An antibody approaching this site on the HEPN domain-containing protein has to cover nonpolar helical side chains, find hydrogen-bond partners for exposed loop backbone, and accommodate the lysines, arginines and glutamate that lie among them. All structures and outcomes described here are computed, so statements about binding reflect the quality of a predicted interface and have not been tested by experiment.

Target sequence: MDLRKHLRKNIKDFIASADLVYEKKDYTSSAILYFKALFSVFDYILLVSGKGVPKDHSERFQKLKNSFIRFYVLLEKLYPIYRNTYALSVEKPKCDAVRDNVRKLVKEFQIDK

Starting antibody Fv: VH: QVQLQESGPGLVKPSETLSLTCTVSGFSISPYTLHWVRQAPGKGLEWLGVIAGRGHTKYNTPFTSRLTISVDTSKNQFSLKLSSVTAADTAVYYCARSDLGSFAHWGQGTLVTVSS VL: EIVLTQSPDFQSVTPKEKVTITCRASQSVDKALHWYQQKPDQSPKLLIKHWTELQSGIPSRFSGSGSGTDFTLTINSLEAEDAATYYCQQTDAFPFTFGQGTKLEIK

The two are predicted to dock like this:
Amino acid sequence: MDLRKHLRKNIKDFIASADLVYEKKDYTSSAILYFKALFSVFDYILLVSGKGVPKDHSERFQKLKNSFIRFYVLLEKLYPIYRNTYALSVEKPKCDAVRDNVRKLVKEFQIDK
Amino acid sequence: QVQLQESGPGLVKPSETLSLTCTVSGFSISPYTLHWVRQAPGKGLEWLGVIAGRGHTKYNTPFTSRLTISVDTSKNQFSLKLSSVTAADTAVYYCARSDLGSFAHWGQGTLVTVSS
Amino acid sequence: EIVLTQSPDFQSVTPKEKVTITCRASQSVDKALHWYQQKPDQSPKLLIKHWTELQSGIPSRFSGSGSGTDFTLTINSLEAEDAATYYCQQTDAFPFTFGQGTKLEIK
Repeated sequence: MDLRKHLRKNIKDFIASADLVYEKKDYTSSAILYFKALFSVFDYILLVSGKGVPKDHSERFQKLKNSFIRFYVLLEKLYPIYRNTYALSVEKPKCDAVRDNVRKLVKEFQIDK
Repeated sequence: QVQLQESGPGLVKPSETLSLTCTVSGFSISPYTLHWVRQAPGKGLEWLGVIAGRGHTKYNTPFTSRLTISVDTSKNQFSLKLSSVTAADTAVYYCARSDLGSFAHWGQGTLVTVSS
Repeated sequence: EIVLTQSPDFQSVTPKEKVTITCRASQSVDKALHWYQQKPDQSPKLLIKHWTELQSGIPSRFSGSGSGTDFTLTINSLEAEDAATYYCQQTDAFPFTFGQGTKLEIK
């Protein structure tokens, strides 16, 4: 089993679903799916860097903090939006913040190939 | 065709600031991190710090009060400033690009001598 | 800080022989361990990345093995051009650190 290929596929699938829901203006559901993509992008980066895949959010934060300062700062900035999806609606600007960062990272790491 | 090249003065007086530039070409700096590594004559490699394309930095502990690493993305240039230098800062200084942790691309290095 | 200790510090070797260099980490670095070759007056050259991955353009006589805390660089049939200093590096956690180096000379 090639975990790298599985993560790349999951990232693309989450983005495709998030895009469809975004077009329907359900920004809360879209943000949830973009976050699933974002977490998978970080896990892919950690995996290909020899760090293993985090088992939970706490481990993901710690592994990023240890060796990927830009991604740690980004996740820390965005994570309050994710936490709000459990009980609150997410408006378009907050959803766009997640969407735009996911799209940039996918391009930077050539995951969409 | 990825290239990194260090430049700056080869001689710096004690107590002054060592200032170096790393000019990069052949890649977009945004997805990569740039690291500074030095090597005192006859000694091993010492990691100094890192900068991400958006300017986030992390410095090795002994240097946190003296080291500044910066980036100018419009010029594809990274800079290193090390203040209050002594003879112990005499070394070859390298810039290197990290590809997910490993350093596959290094500059040629520039010798900086700290001497009165 | 993660300390990397290489063994041996120095080794004089006959061409065509198998050479083994070890790197021990003071705590687990998972697979975030890399090997570099440095010849006099040259920049370090990446040989092996992420513990076992051969860098593009590096001869297949070089290989990496181990995991966690104990890593090995192997040169299966030493060539004269392999005379150099070899460093391991961890990138599991800041500060990134290098081993002290292993110098190989040809008899």

Antibody residues are marked HC (heavy chain) or LC (light chain), and residues without either prefix belong to the target. Numbering runs sequentially along each chain and follows no antibody scheme. Each mutant is made from, and compared with, the working design, meaning the best sequence up to that point.

The first mutant combines HC P to N at position 31 with LC F to I at position 94, and predicted affinity decreases sharply. In the starting design, HC P31 in CDR-H1 rests against E108, while LC F94 in CDR-L3 lies across N66, S67 and I69 and shares a main-chain hydrogen bond with N66. The mutant cannot be placed on the target with confidence, so its contacts are unknown. Losing the broad aromatic surface is a plausible cause, but the two mutations cannot be separated. Neither is kept.

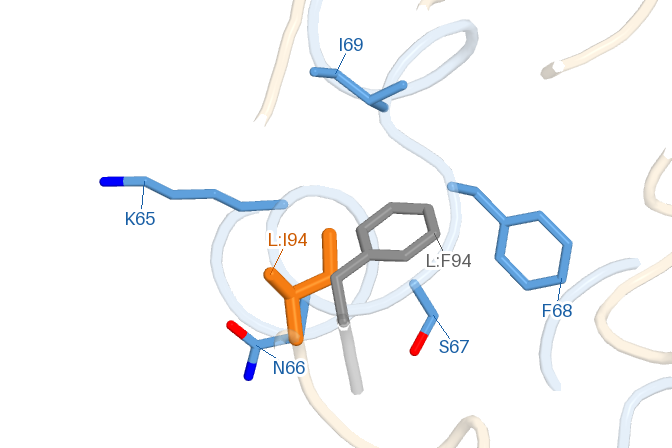
LC F to I at position 94 is shown near target N66, S67 and I69, with the old side chain in gray, the new one in orange and target residues in blue. In every panel, a dashed line is a polar contact in that particular model; some don't hold up in repeat predictions, and the text doesn't count them.

With HC T to D at position 33, predicted affinity increases. The threonine in CDR-H1 has no consistent partner, whereas the aspartate hydrogen-bonds to the backbone of I69 and R70. A carboxylate is a good acceptor for main-chain NH groups, which may account for the gain. Elsewhere, HC P31 loses its contact with E108, and HC R54 no longer sits close to the like-charged K104. This mutant becomes the working design.

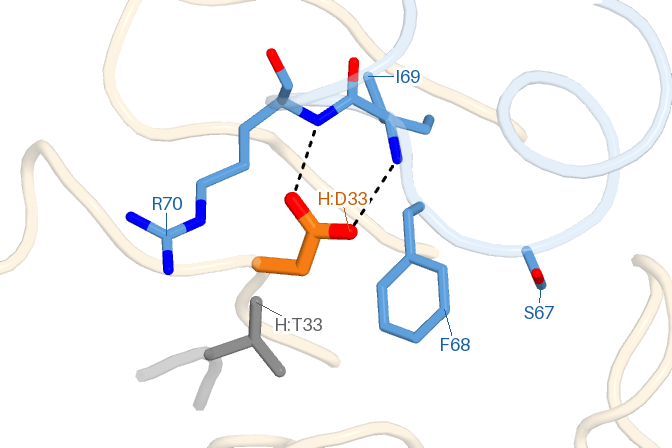
HC T to D at position 33 is shown with target S67, F68, I69 and R70.

LC A to G at position 32 causes a large decrease in predicted affinity. The alanine in CDR-L1 forms a backbone-to-backbone hydrogen bond with G50, but the glycine only grazes S49, G50 and K51. Glycine has the same main-chain donor and acceptor, so its greater flexibility probably makes the bonding geometry harder to hold. Packing on I69 also shifts from LC F94 to HC D33 and HC H56. The alanine stays.

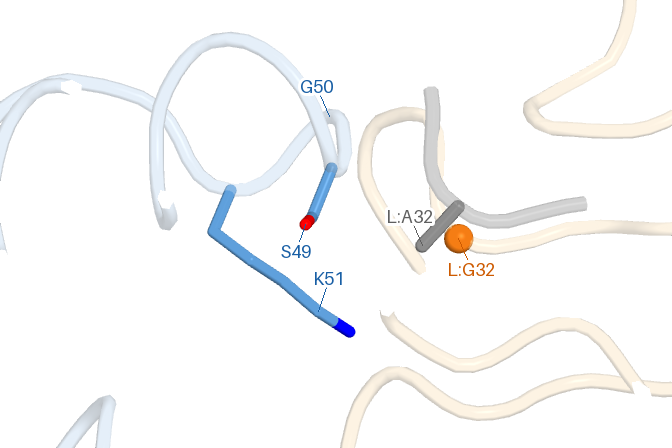
LC A to G at position 32 appears beside target S49, G50 and K51.

When HC K to M at position 58 is paired with LC F to N at position 96, predicted affinity decreases steeply. HC K58 in CDR-H2 makes only marginal contact with I69, while LC F96 in CDR-L3 sits against S67. No reliable bound arrangement emerges for the mutant. A small amide may be a poor substitute for the ring, although a contribution from the methionine cannot be excluded. The pair is dropped.

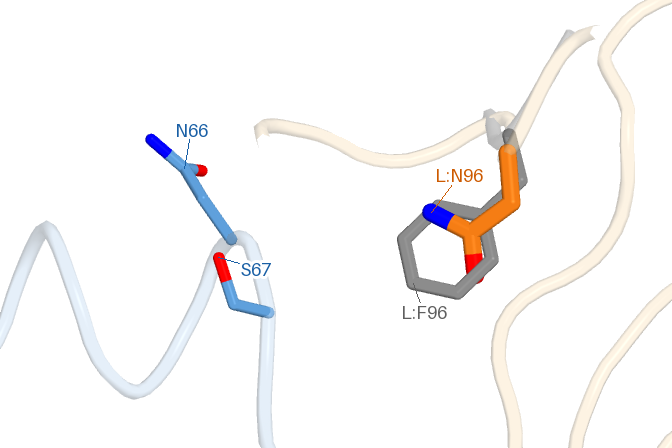
LC F to N at position 96 is shown with target N66 and S67.

The next mutant carries HC P to R at position 31 and LC W to A at position 51, and its predicted affinity increases. The arginine retains the backbone hydrogen bond that the proline now makes to R70, and it adds a salt bridge with E108. Neither residue at LC position 51, in CDR-L2, has a lasting target contact. HC D33 also settles against I69, while LC T91 loses a backbone hydrogen bond to K51. The charge pair is an appealing explanation, but neither mutation can be credited alone. Both enter the working design.

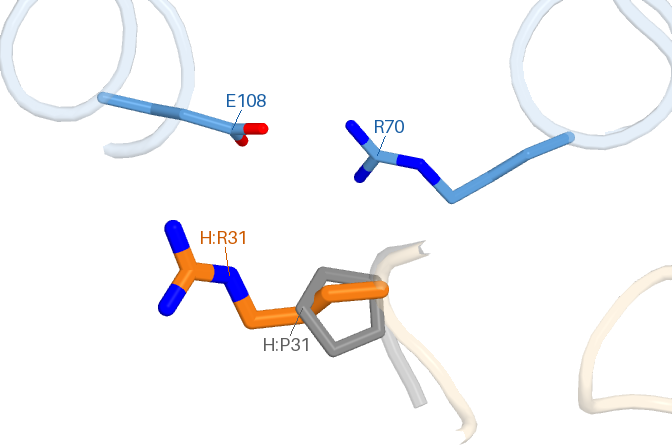
HC P to R at position 31 is shown with target R70 and E108.

After LC T to P at position 91, predicted affinity decreases greatly, and the threonine is retained. Either residue at this CDR-L3 position only brushes K51 and S67, and HC L100 gains a contact with F68, so the contacts do not explain the loss. Proline restricts the backbone and lacks an amide hydrogen, which could strain the loop.

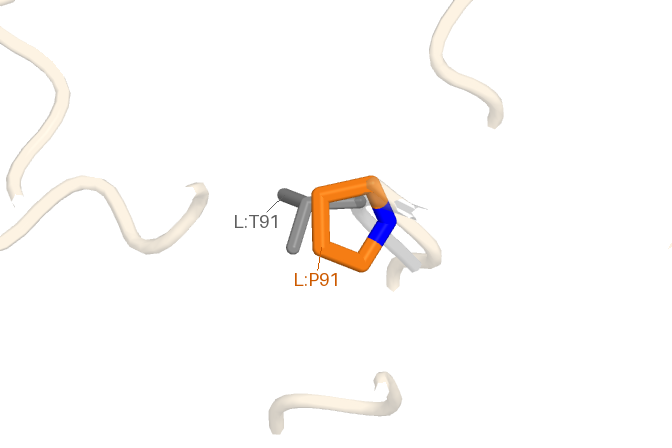
LC T to P at position 91 is shown with no target residue near enough to draw.

HC R to W at position 31 leaves predicted affinity essentially unchanged. The tryptophan preserves the backbone hydrogen bond to R70 and exchanges the E108 salt bridge for packing against K104. Either the two interactions are of similar value, or the side chain here matters little. The working design keeps the arginine.

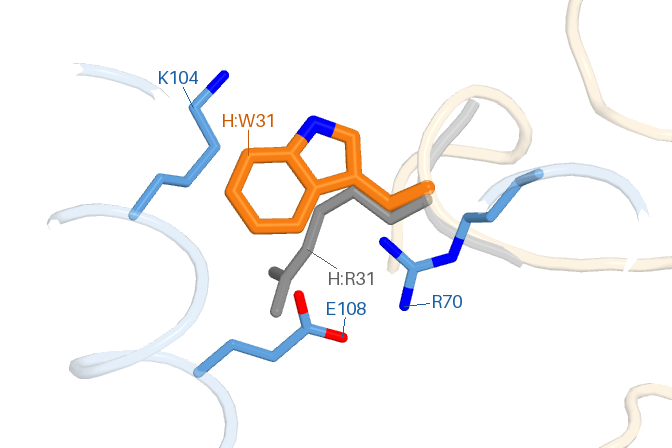
HC R to W at position 31 appears with target R70, K104 and E108.

For HC L to E at position 100, the decrease in predicted affinity is large. The leucine in CDR-H3 rests on F109. The glutamate still touches F109 and adds both packing and a backbone hydrogen bond to S49, while LC A93 gains contact with N66. These additions probably cannot repay the cost of stripping water from a carboxylate beside a nonpolar surface. The mutation is not kept.

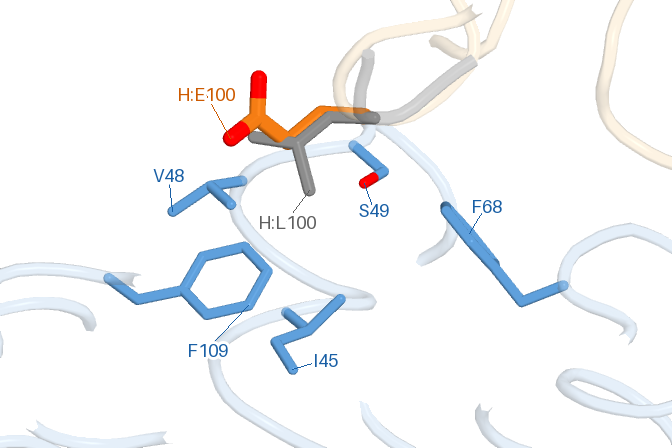
HC L to E at position 100 is shown among target I45, V48, S49, F68 and F109.

Mutating LC H to D at position 50 strongly decreases predicted affinity. Both residues lie against S49, but only the CDR-L2 histidine hydrogen-bonds to the backbone of V48. Histidine can donate to a carbonyl oxygen and ionized aspartate cannot, which likely underlies the difference. LC T91 regains its backbone bond to K51, evidently without making up the loss, and the histidine remains.

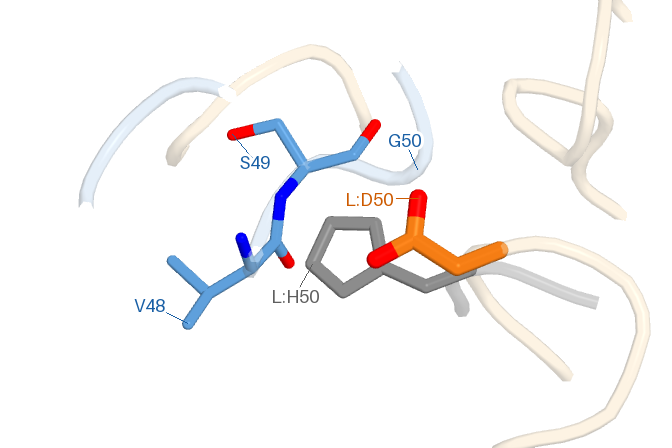
LC H to D at position 50 is shown beside target V48, S49 and G50.

With HC L to T at position 100, predicted affinity decreases. The threonine touches S49 and bonds to it through the backbone, but gives up the leucine's contact with F109. HC D33 also stops packing against I69. Together with the glutamate mutant, this suggests that the position needs both reach and nonpolar character, and that a short polar residue costs less than a charged one. Leucine is retained.

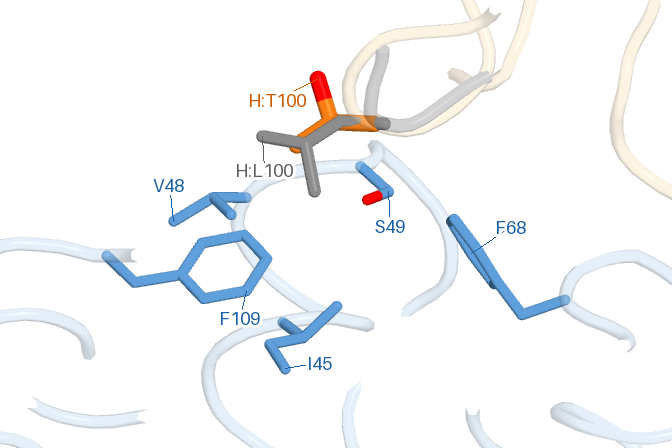
HC L to T at position 100 appears among target I45, V48, S49, F68 and F109.

LC T to D at position 52 has no appreciable effect on predicted affinity. Neither residue at this CDR-L2 position engages the target steadily, so the added charge presumably finds nothing there to attract or repel. The working design is unchanged.

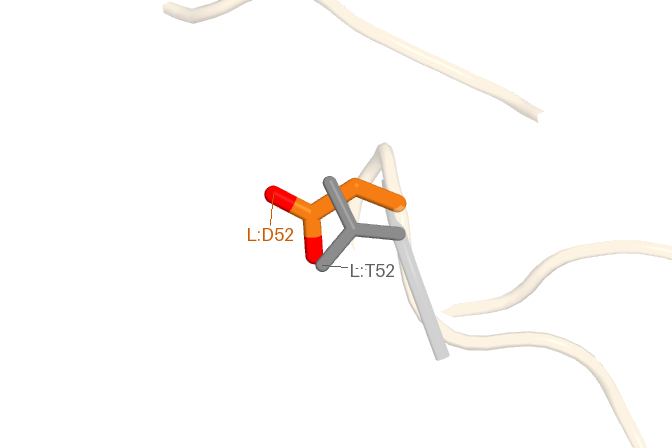
LC T to D at position 52 is shown without target residues, as none lies close enough.

Combining HC A to D at position 52 with HC H to L at position 56 decreases predicted affinity. In CDR-H2, the aspartate keeps the alanine's contact with I69, and the leucine touches I69 as well as the histidine's partner, V73. LC A93 also gains contact with N66, so lost contacts do not account for the result. A carboxylate against isoleucine may be unfavorable, but its effect is not isolated from that of the leucine. Neither mutation is carried forward.

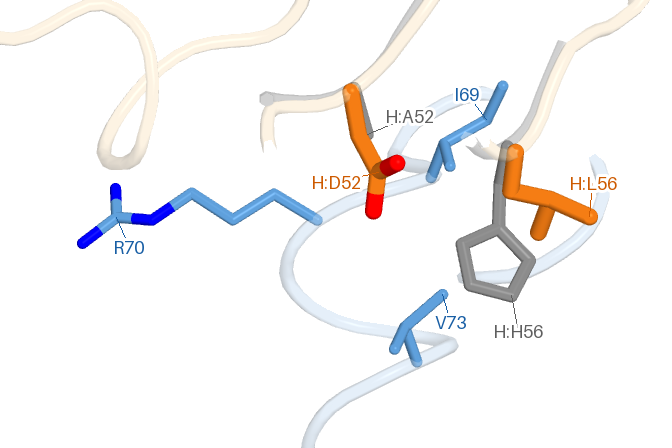
HC A to D at position 52 and HC H to L at position 56 are shown with target I69, R70 and V73.

On mutation of HC Y to N at position 32, predicted affinity holds roughly steady. Both residues in CDR-H1 merely skim R70. The neighboring HC D33 loses its packing on I69 and its hydrogen bonds to the I69 and R70 backbone, while LC A93 picks up N66. That this costs so little cautions against attributing the aspartate's benefit wholly to those bonds. The tyrosine stays.

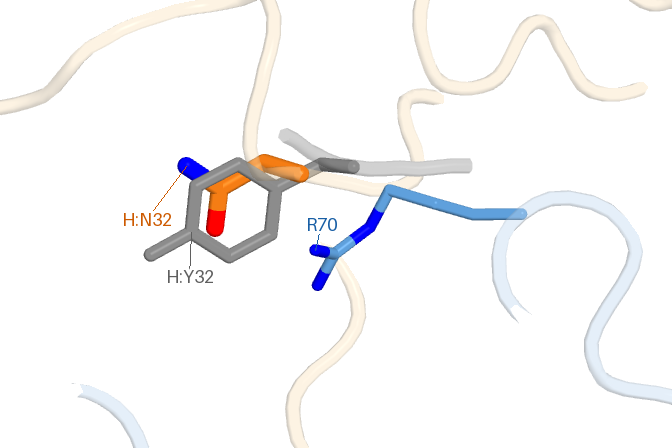
HC Y to N at position 32 is shown near target R70.

LC V to A at position 29 gives about the same predicted affinity as the working design. Valine and alanine each make only glancing contact with G50, so shortening this CDR-L1 side chain appears to remove little from the interface. The mutation is not adopted.

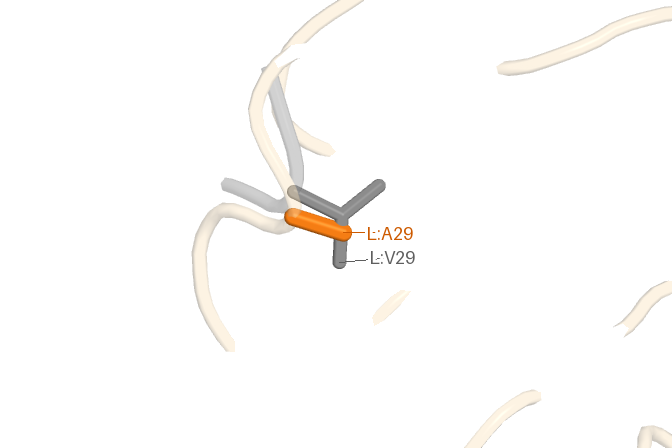
LC V to A at position 29 appears with no target residue within drawing range.

HC R to T at position 54 increases predicted affinity. The arginine in CDR-H2 has no stable target contact in the working design, and the threonine only just reaches V73, so direct contacts explain little. Removing a positive charge near R70 and K104 may ease longer-range repulsion, although the close approach to K104 is already absent before this mutation. The threonine is kept.

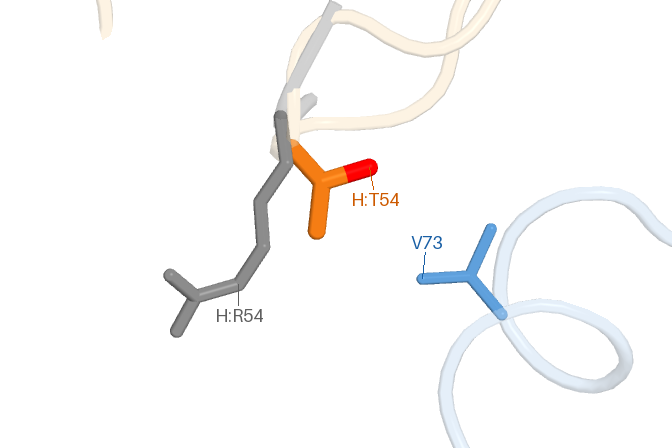
HC R to T at position 54 is shown with target V73.

The best design overall therefore carries HC R31, HC D33, HC T54 and LC A51. Its predicted affinity is far higher than that of the starting design, and its interface is modelled with confidence.

Final antibody Fv: VH: QVQLQESGPGLVKPSETLSLTCTVSGFSISRYDLHWVRQAPGKGLEWLGVIAGTGHTKYNTPFTSRLTISVDTSKNQFSLKLSSVTAADTAVYYCARSDLGSFAHWGQGTLVTVSS VL: EIVLTQSPDFQSVTPKEKVTITCRASQSVDKALHWYQQKPDQSPKLLIKHATELQSGIPSRFSGSGSGTDFTLTINSLEAEDAATYYCQQTDAFPFTFGQGTKLEIK

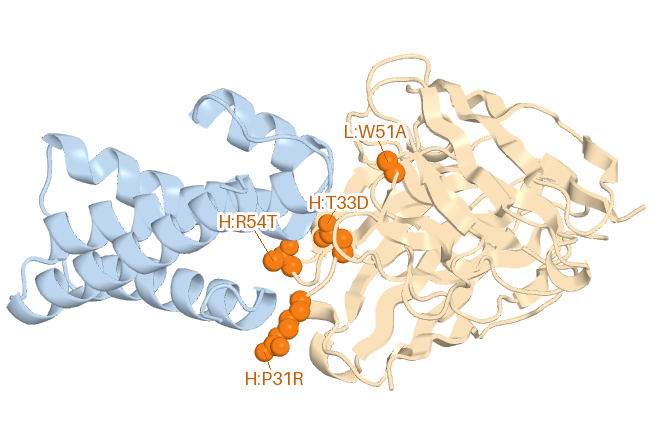
The whole final complex is shown with the target in pale blue, the antibody in pale orange and the side chains that differ from the start as orange spheres.

Against this target, the predictions favor a binder that pairs with exposed backbone and covers the adjoining nonpolar surface. Along V48 to K51, they prefer a hydrogen-bond donor such as histidine at LC position 50 and alanine over glycine at LC position 32, with salt bridges from LC E53 to R4 and LC D92 to K51 present but untested. Along N66 to R70, they favor aspartate at HC position 33 and appear to favor aromatic rings at LC positions 94 and 96, though the evidence for the rings comes only from double mutants. F109 is best met by a sizeable nonpolar residue such as leucine at HC position 100. HC position 31 accepts arginine or tryptophan, and HC position 54 does better with small, neutral threonine than with arginine.

The predictions disfavor acidic residues at HC position 100 and LC position 50, a short polar residue at HC position 100, and changes in backbone freedom such as glycine at LC position 32 or proline at LC position 91. They also disfavor aspartate at HC position 52 combined with leucine at HC position 56.